Binder design against a cupin 2 conserved barrel domain protein

The target is a cupin 2 conserved barrel domain protein from Betaproteobacteria: MTLLKFFLIAFVLVLPQHGHADDSRKHYYTDIPGIEANVLIKTTTSWNGAKLPSYGEGQPEITIIRYRFAPGASIPMHMHPVINAGVLLQGELHIFTKTGEKISLKAGEPLVELFKEWHYGSNPGVEPVDLIVVYAGTVGTPLTIREK

The starting antibody Fv, numbered sequentially along each chain, is: VH: EVQLQESGPSLVKPSQTLSLTCSVTGDSVAENVWSWIRKFPGNKLEYMGYIRVDGITYYHPSLKSRISITRDTSKNQHYLQLSSVTTEDTATYYCANLANGYWGEGTLVTVSA VL: DIVLTQSPATLSVTPGDSVSLSCRASQSIYSYLHWYQQKSHESPRLLIKYADTLFSGIPSRFSGSGSGTDFTLSINSVETEDFGMYFCQQTSSDPLTFGGGTKLEIK

In silico complex, binder last:
Amino acid sequence: MTLLKFFLIAFVLVLPQHGHADDSRKHYYTDIPGIEANVLIKTTTSWNGAKLPSYGEGQPEITIIRYRFAPGASIPMHMHPVINAGVLLQGELHIFTKTGEKISLKAGEPLVELFKEWHYGSNPGVEPVDLIVVYAGTVGTPLTIREK
Amino acid sequence: EVQLQESGPSLVKPSQTLSLTCSVTGDSVAENVWSWIRKFPGNKLEYMGYIRVDGITYYHPSLKSRISITRDTSKNQHYLQLSSVTTEDTATYYCANLANGYWGEGTLVTVSA
Amino acid sequence: DIVLTQSPATLSVTPGDSVSLSCRASQSIYSYLHWYQQKSHESPRLLIKYADTLFSGIPSRFSGSGSGTDFTLSINSVETEDFGMYFCQQTSSDPLTFGGGTKLEIK
């Protein structure tokens, strides 16, 4: 996570009647004792740097899926016609584009997955992968399209 | 520093098989996706295919009956074979790792009787 | 197959000029468009990934823009080493395809 960008946004010191850092904490409730918040990711791009699309029109349909992949399991070449993001809870997950760009995720790490770009994945490790993915779709749009 | 170098014959007769080797130093053939691209006279580039980390291949549909991309991870090399060549296969052939922007120097292959 | 149409085919400029090269896709490829430079007797050199992301080691006078079907590579204050061929490439759909190129030449 690149924290320098958040720091640059958070500080406006010209009129000290109020601080922008205090306003940011209210959005995350970190001004309340007993609440902690850590931003895992804030981005306009998928993990390989490609820009995400604008949110589409139509009735939103949110799907949240928890995936478990045995050691050595692989996901065939596919793409997502919807914006999706997730967090790896356990294990190690490798994801590749067709051209060979790669991300290696470990437990605790977030993922903003590829939009309409072909990719495949595998569990190269000895532990199960446990992954939660949120799909921000539209009614009638499939979550995954497999190659073939 | 990663370096890719194509090697093989510069002249191939029609109906023969074109065989090229890409030798890689500074990176692992076993851990990357490797592509072959050719440039025809007149500057037209054609993406020919790739081999994945797991050994699965993709080939351009127009070449699928004639092309084979393979690798030998112990030699840190990958290979292109194109069978039944014609004069239309005359081109400069490149091996590449497209993800990281690494390209070989290219090798001109002329198909001529 | 996705056709990438580059224009102009040839662009003649004087060093110090600023130029824009066009790549138009036959259908939306979102931001999955990449730019390469190829000088005489050299291999292609990746300049821009994903429409606007400058590749490592590429001078900041190069920039890219666009999304969907219309894309532009801009060179601010062309230098003598910039003359050569420029190709766009898409990775949105199989087969992966290249544009026909734009030749940037000295006036």

All structures and binding effects here are computed predictions, not laboratory measurements.

Introduced into the binder, heavy p.Val33Thr / light p.Tyr30Glu / light p.Asp52Tyr improves predicted affinity. Heavy Thr33 in CDR-H1 rests against target Thr99 and Gly100, as the similarly shaped valine does. In CDR-L1, Glu30 replaces a hydrogen bond to target Lys116 with a salt bridge, while in CDR-L2, Tyr52 trades a salt bridge to target Lys51 for packing. The new charge pair may help, but no change is isolated. All three carry forward as the running best.

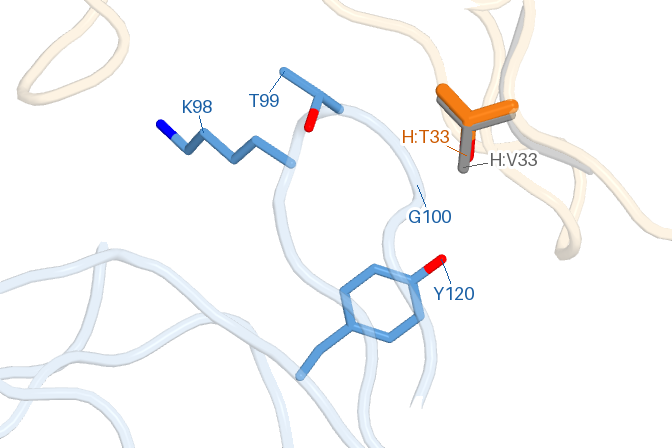
Heavy p.Val33Thr beside target Lys98, Thr99, Gly100 and Tyr120, with the old side chain gray, the new one orange and target residues blue. Dashes in these pictures mark polar contacts in a single prediction; a bond that most other predictions lack is treated as absent in the text.

With heavy p.Val53Ile / light p.Tyr50Thr in place, the binder is predicted to bind worse than the running best. Heavy 53 in CDR-H2 touches target Phe96 either way. Light Tyr50 in CDR-L2, however, hydrogen-bonds to target Asn48, Glu101 and Glu117, whereas threonine only lies against target Ala50. The short side chain probably cannot reach those partners, and a new bond from light Tyr52 to the target Lys51 backbone does not compensate.

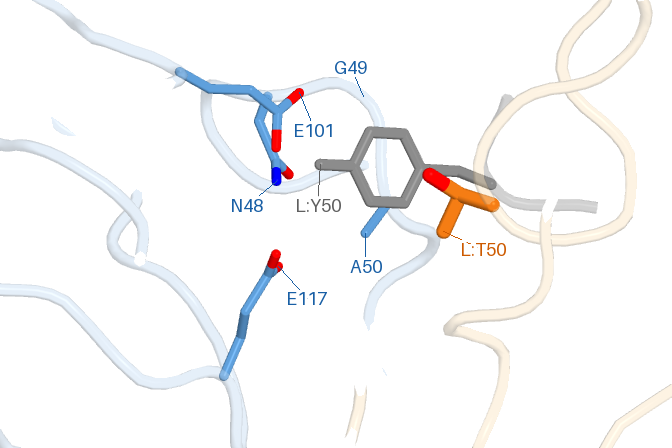
Light p.Tyr50Thr with target Asn48, Gly49, Ala50, Glu101 and Glu117.

Next, light p.Ser31Pro / p.Leu96Val versus the running best: the mutant is expected to bind more weakly. Ser31 in CDR-L1 only grazes target Ala50 and Lys51, and Leu96 in CDR-L3 only grazes target Thr99. The mutant has no reliable placement on the target, so contacts cannot explain the loss. Proline might distort its loop, but that is a guess.

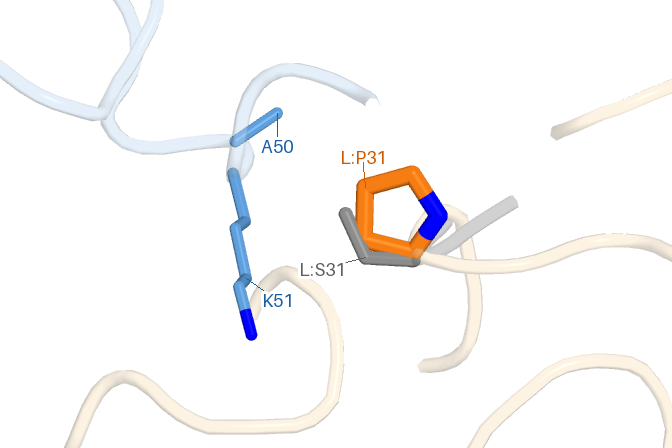
Light p.Ser31Pro near target Ala50 and Lys51.

From the modelling, heavy p.Arg52Tyr / light p.Leu96Asn likely diminishes binding greatly. Heavy Arg52 in CDR-H2 lies against target Tyr120, a natural partner for arginine's flat, charged tip. Tyrosine removes that charge and flexibility, while asparagine puts a polar group in place of the light-chain leucine. Again no trustworthy complex emerges, and either change could be responsible.

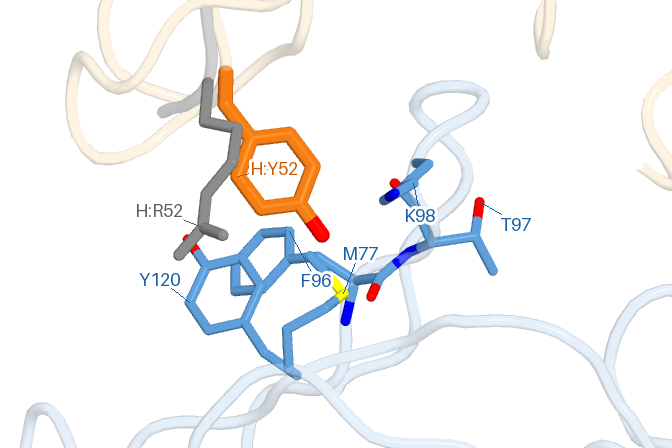
Heavy p.Arg52Tyr among target Met77, Phe96, Lys98 and Tyr120.

The thing to know about light p.Tyr32His / p.Thr91Ile is that it strengthens the predicted interaction. In CDR-L1, Tyr32 contacts target Ala50, Lys116 and Glu117 and hydrogen-bonds to the target Phe115 backbone. The smaller histidine gives up Ala50 and bonds to the Lys116 backbone instead. In CDR-L3, Thr91 merely brushes target Thr99, whereas the larger, nonpolar isoleucine sits firmly against it. A closer fit may explain the gain, and both changes join the running best.

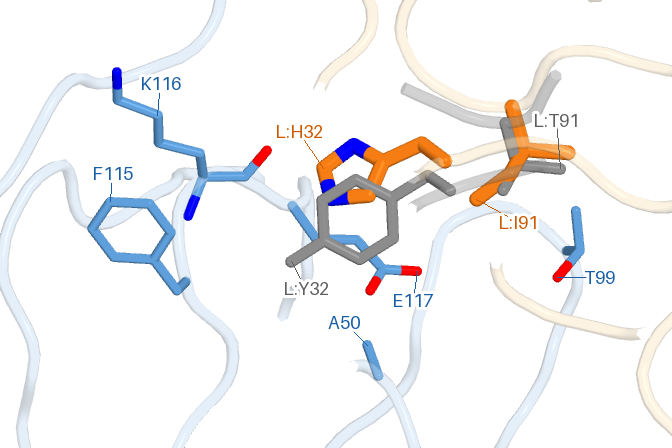
Light p.Tyr32His / p.Thr91Ile with target Ala50, Thr99, Phe115, Lys116 and Glu117.

The heavy p.Arg52Asp / light p.Glu30Ile / light p.Tyr52Asn mutant is predicted to be far less able to bind. It shortens heavy 52 and reverses its charge beside target Tyr120, removes the acid paired with target Lys116, and takes away the ring lying on target Lys51. Its placement is too uncertain to give new contacts, so the blame cannot be divided.

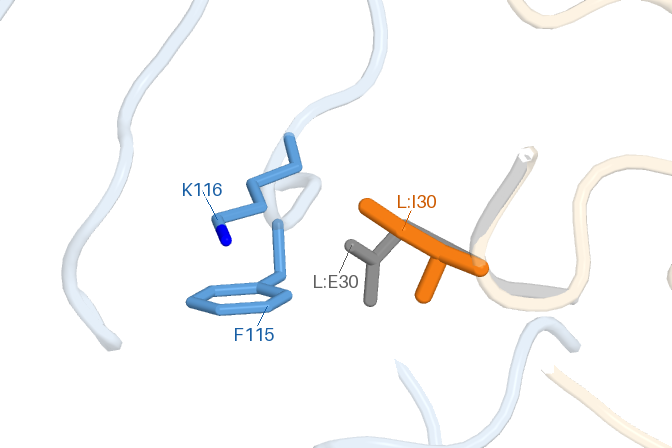
Light p.Glu30Ile, laid onto the earlier design's pose, near target Phe115 and Lys116.

Introducing heavy p.Thr33Arg / light p.Asp94Tyr severely compromises predicted affinity. Heavy Thr33 sits against target Thr99 and Gly100, where a long arginine may not fit. Light Asp94 in CDR-L3 forms a salt bridge with target Lys98, which tyrosine cannot do, although the aspartate also lies near the like-charged target Glu147. No dependable pose is found to test either idea.

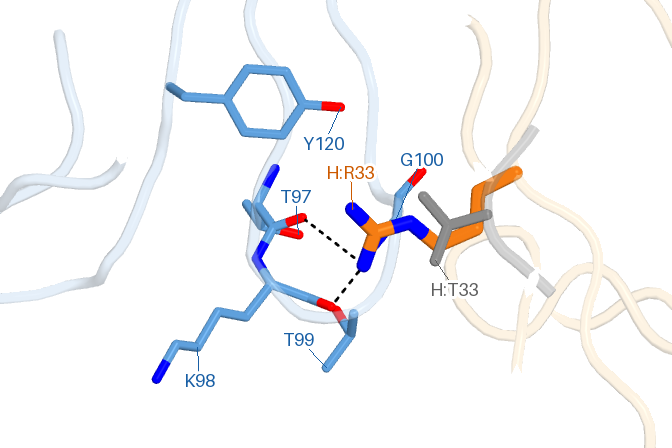
Heavy p.Thr33Arg beside target Thr97, Lys98, Thr99, Gly100 and Tyr120.

With light p.Asp94Gln / p.Leu96Tyr in place, modelled binding is worse. Gln94 keeps hold of target Lys98 through a hydrogen bond rather than a salt bridge. Tyr96 fills more space than leucine and presses on target Lys98 and Thr99, but heavy Leu98 in CDR-H3 loses its own contact with Thr99. The added ring may be crowding a neighbor out.

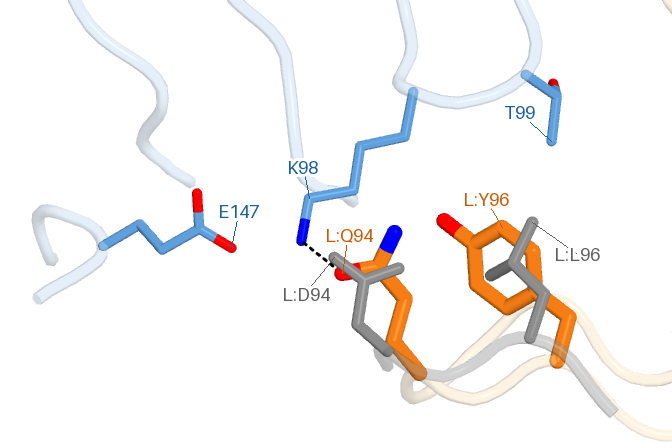
Light p.Asp94Gln / p.Leu96Tyr with target Lys98, Thr99 and Glu147.

Compared with the running best, heavy p.Thr33His / p.Arg52Leu is expected to bind more weakly. His33 reaches further than threonine, hydrogen-bonding to target Tyr120 and the backbone of target Thr97, Lys98 and Gly100. Leu52 still touches Tyr120, and the heavy Val53 backbone gains a bond to it, though heavy Leu98 again leaves target Thr99. These richer contacts do not explain the decline. Losing arginine or burying a polar ring may cost more than the bonds return.

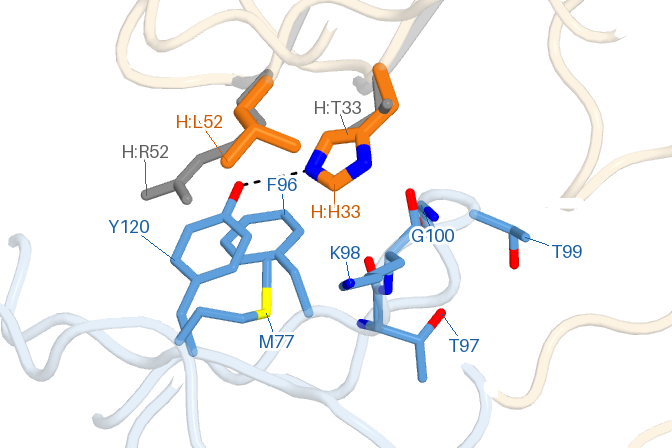
Heavy p.Thr33His / p.Arg52Leu with target Thr97, Lys98, Thr99, Gly100 and Tyr120.

According to the prediction, heavy p.Leu98Phe / light p.Asp94Arg likely diminishes binding sharply. Phenylalanine adds bulk where heavy Leu98 meets target Thr99. Arginine puts a positive charge where light Asp94 pairs with the positive target Lys98. Crowding and repulsion are both plausible, but the mutant yields no credible pose.

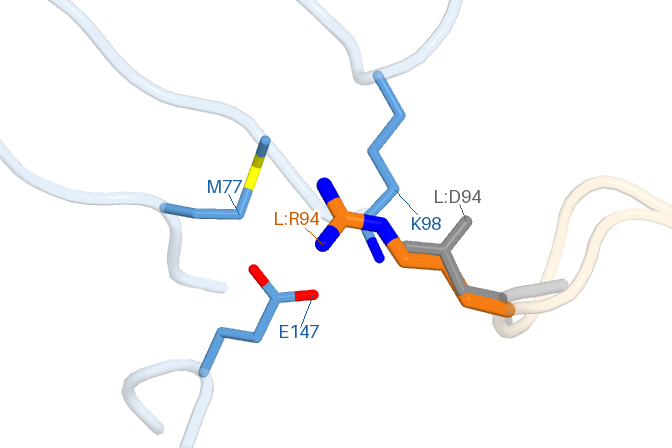
Light p.Asp94Arg, laid onto the earlier design's pose, near target Met77, Lys98 and Glu147.

What matters about heavy p.Val53Pro / light p.Thr53Lys is that it strengthens the computed interaction. Heavy Pro53 only skims target Phe96 and Tyr120, where valine sits against Phe96. Light Lys53 in CDR-L2, like the threonine, stays at the fringe near target Gly49. Meanwhile heavy Ala99 loses its backbone hydrogen bond to target Thr99, and light His32 stops packing against target Lys116. The contacts do not account for the gain, though proline might steady CDR-H2. Both changes enter the running best.

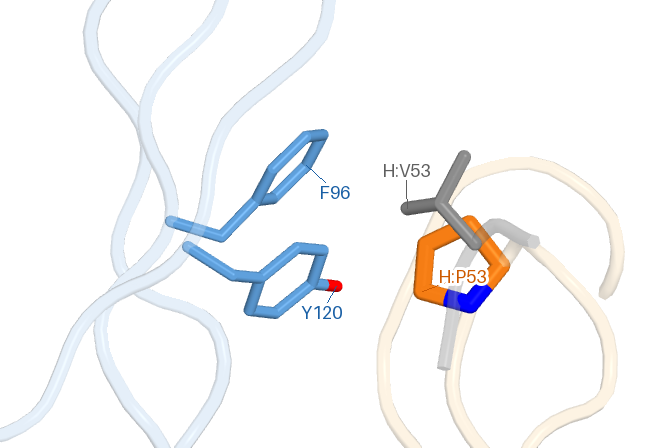
Heavy p.Val53Pro beside target Phe96 and Tyr120.

The light p.Phe55His / p.Asp94Tyr mutant is predicted to be about as able to bind as the running best, which stays unchanged. Light 55 in CDR-L2 makes no lasting target contact either way. Tyr94 gives up the salt bridge but still lies along target Lys98 and hydrogen-bonds to the target Thr99 backbone, apparently an even trade, with small packing shifts nearby. That hints that heavy Arg33 was the larger problem in the earlier Tyr94 mutant, though the background differs.

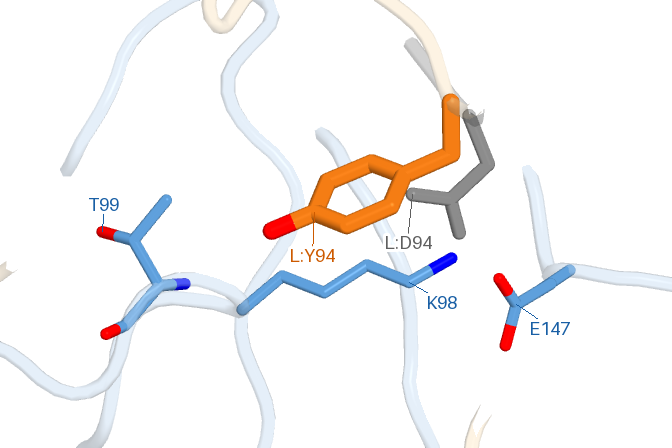
Light p.Asp94Tyr with target Lys98, Thr99 and Glu147.

Introduced together, heavy p.Arg52Tyr / heavy p.Asp54Glu / light p.Tyr50Asn gives a much lower predicted affinity. Heavy Tyr52 keeps contact with target Tyr120 and adds target Met77. Nearby in CDR-H2, Glu54 hydrogen-bonds to target Tyr120 and Ser122, where aspartate hardly reaches Tyr120. Light Asn50, however, bonds only to the target Asn48 backbone and loses both target Glu101 and Glu117. That echoes the Thr50 mutant, although losing heavy Arg52 may also contribute.

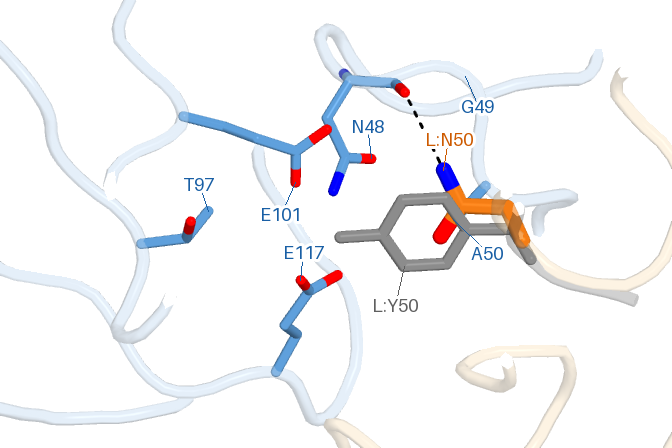
Light p.Tyr50Asn with target Asn48, Gly49, Ala50, Glu101 and Glu117.

With light p.Ile29Val / p.Phe55His / p.Asp94Tyr in place, predicted binding is about the same as for the running best. Neither light 29 in CDR-L1 nor light 55 holds a steady target contact, before or after. Tyr94 again lies on target Lys98, now hydrogen-bonding to the backbone of both Lys98 and Thr99, which seems to offset the lost salt bridge. These changes are not kept.

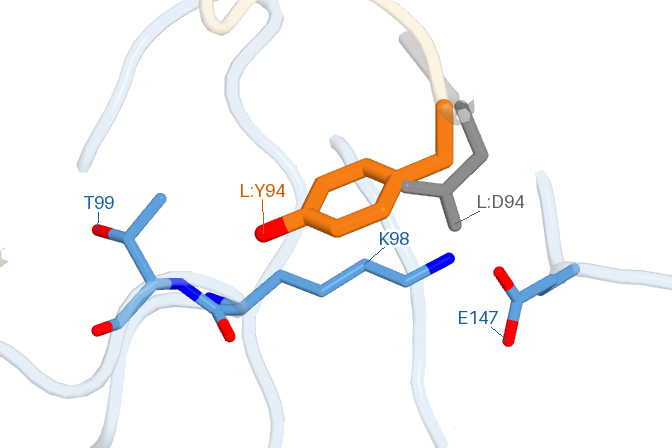
Light p.Asp94Tyr beside target Lys98, Thr99 and Glu147.

The best design overall carries heavy p.Val33Thr / p.Val53Pro and light p.Tyr30Glu / p.Tyr32His / p.Asp52Tyr / p.Thr53Lys / p.Thr91Ile. It has a confidently modelled interface and is predicted to bind far better than the start: VH: EVQLQESGPSLVKPSQTLSLTCSVTGDSVAENTWSWIRKFPGNKLEYMGYIRPDGITYYHPSLKSRISITRDTSKNQHYLQLSSVTTEDTATYYCANLANGYWGEGTLVTVSA VL: DIVLTQSPATLSVTPGDSVSLSCRASQSIESHLHWYQQKSHESPRLLIKYAYKLFSGIPSRFSGSGSGTDFTLSINSVETEDFGMYFCQQISSDPLTFGGGTKLEIK

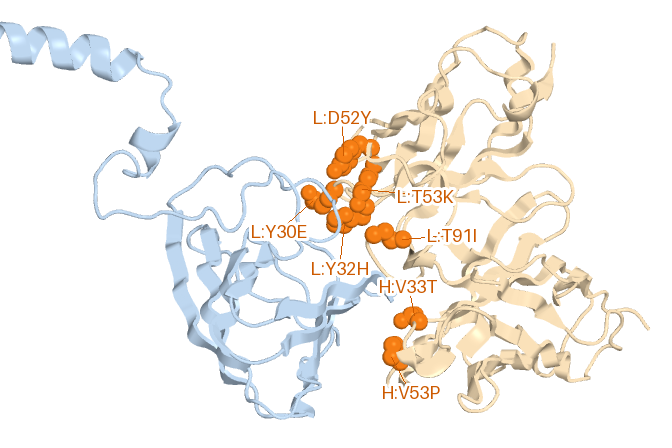
The final complex, with the target pale blue, the binder pale orange and the side chains that differ from the start as orange spheres.

So what does this target want? Since changes always come in groups, the preferences are inferences. The predictions favor a long, hydrogen-bonding aromatic, light Tyr50, spanning target Asn48, Glu101 and Glu117, with framework residue light Lys49 also pairing with Glu101. They favor an acid at light 30 for target Lys116, histidine at light 32 for the target Phe115 and Lys116 backbone, and tyrosine at light 52 against target Lys51. Target Lys98, flanked by heavy Tyr50, accepts either aspartate or tyrosine at light 94. Around target Thr99 and Gly100, modest side chains fare best: heavy Thr33, heavy Ala99 and light Ile91. Beside target Tyr120, the favored pair is heavy Arg52 and Pro53.

The predictions argue against shortening light Tyr50, replacing heavy Arg52 or light Leu96, adding bulk at heavy 33 or 98, and facing target Lys98 with a positive charge. Extra hydrogen bonds alone are no guarantee of better predicted binding.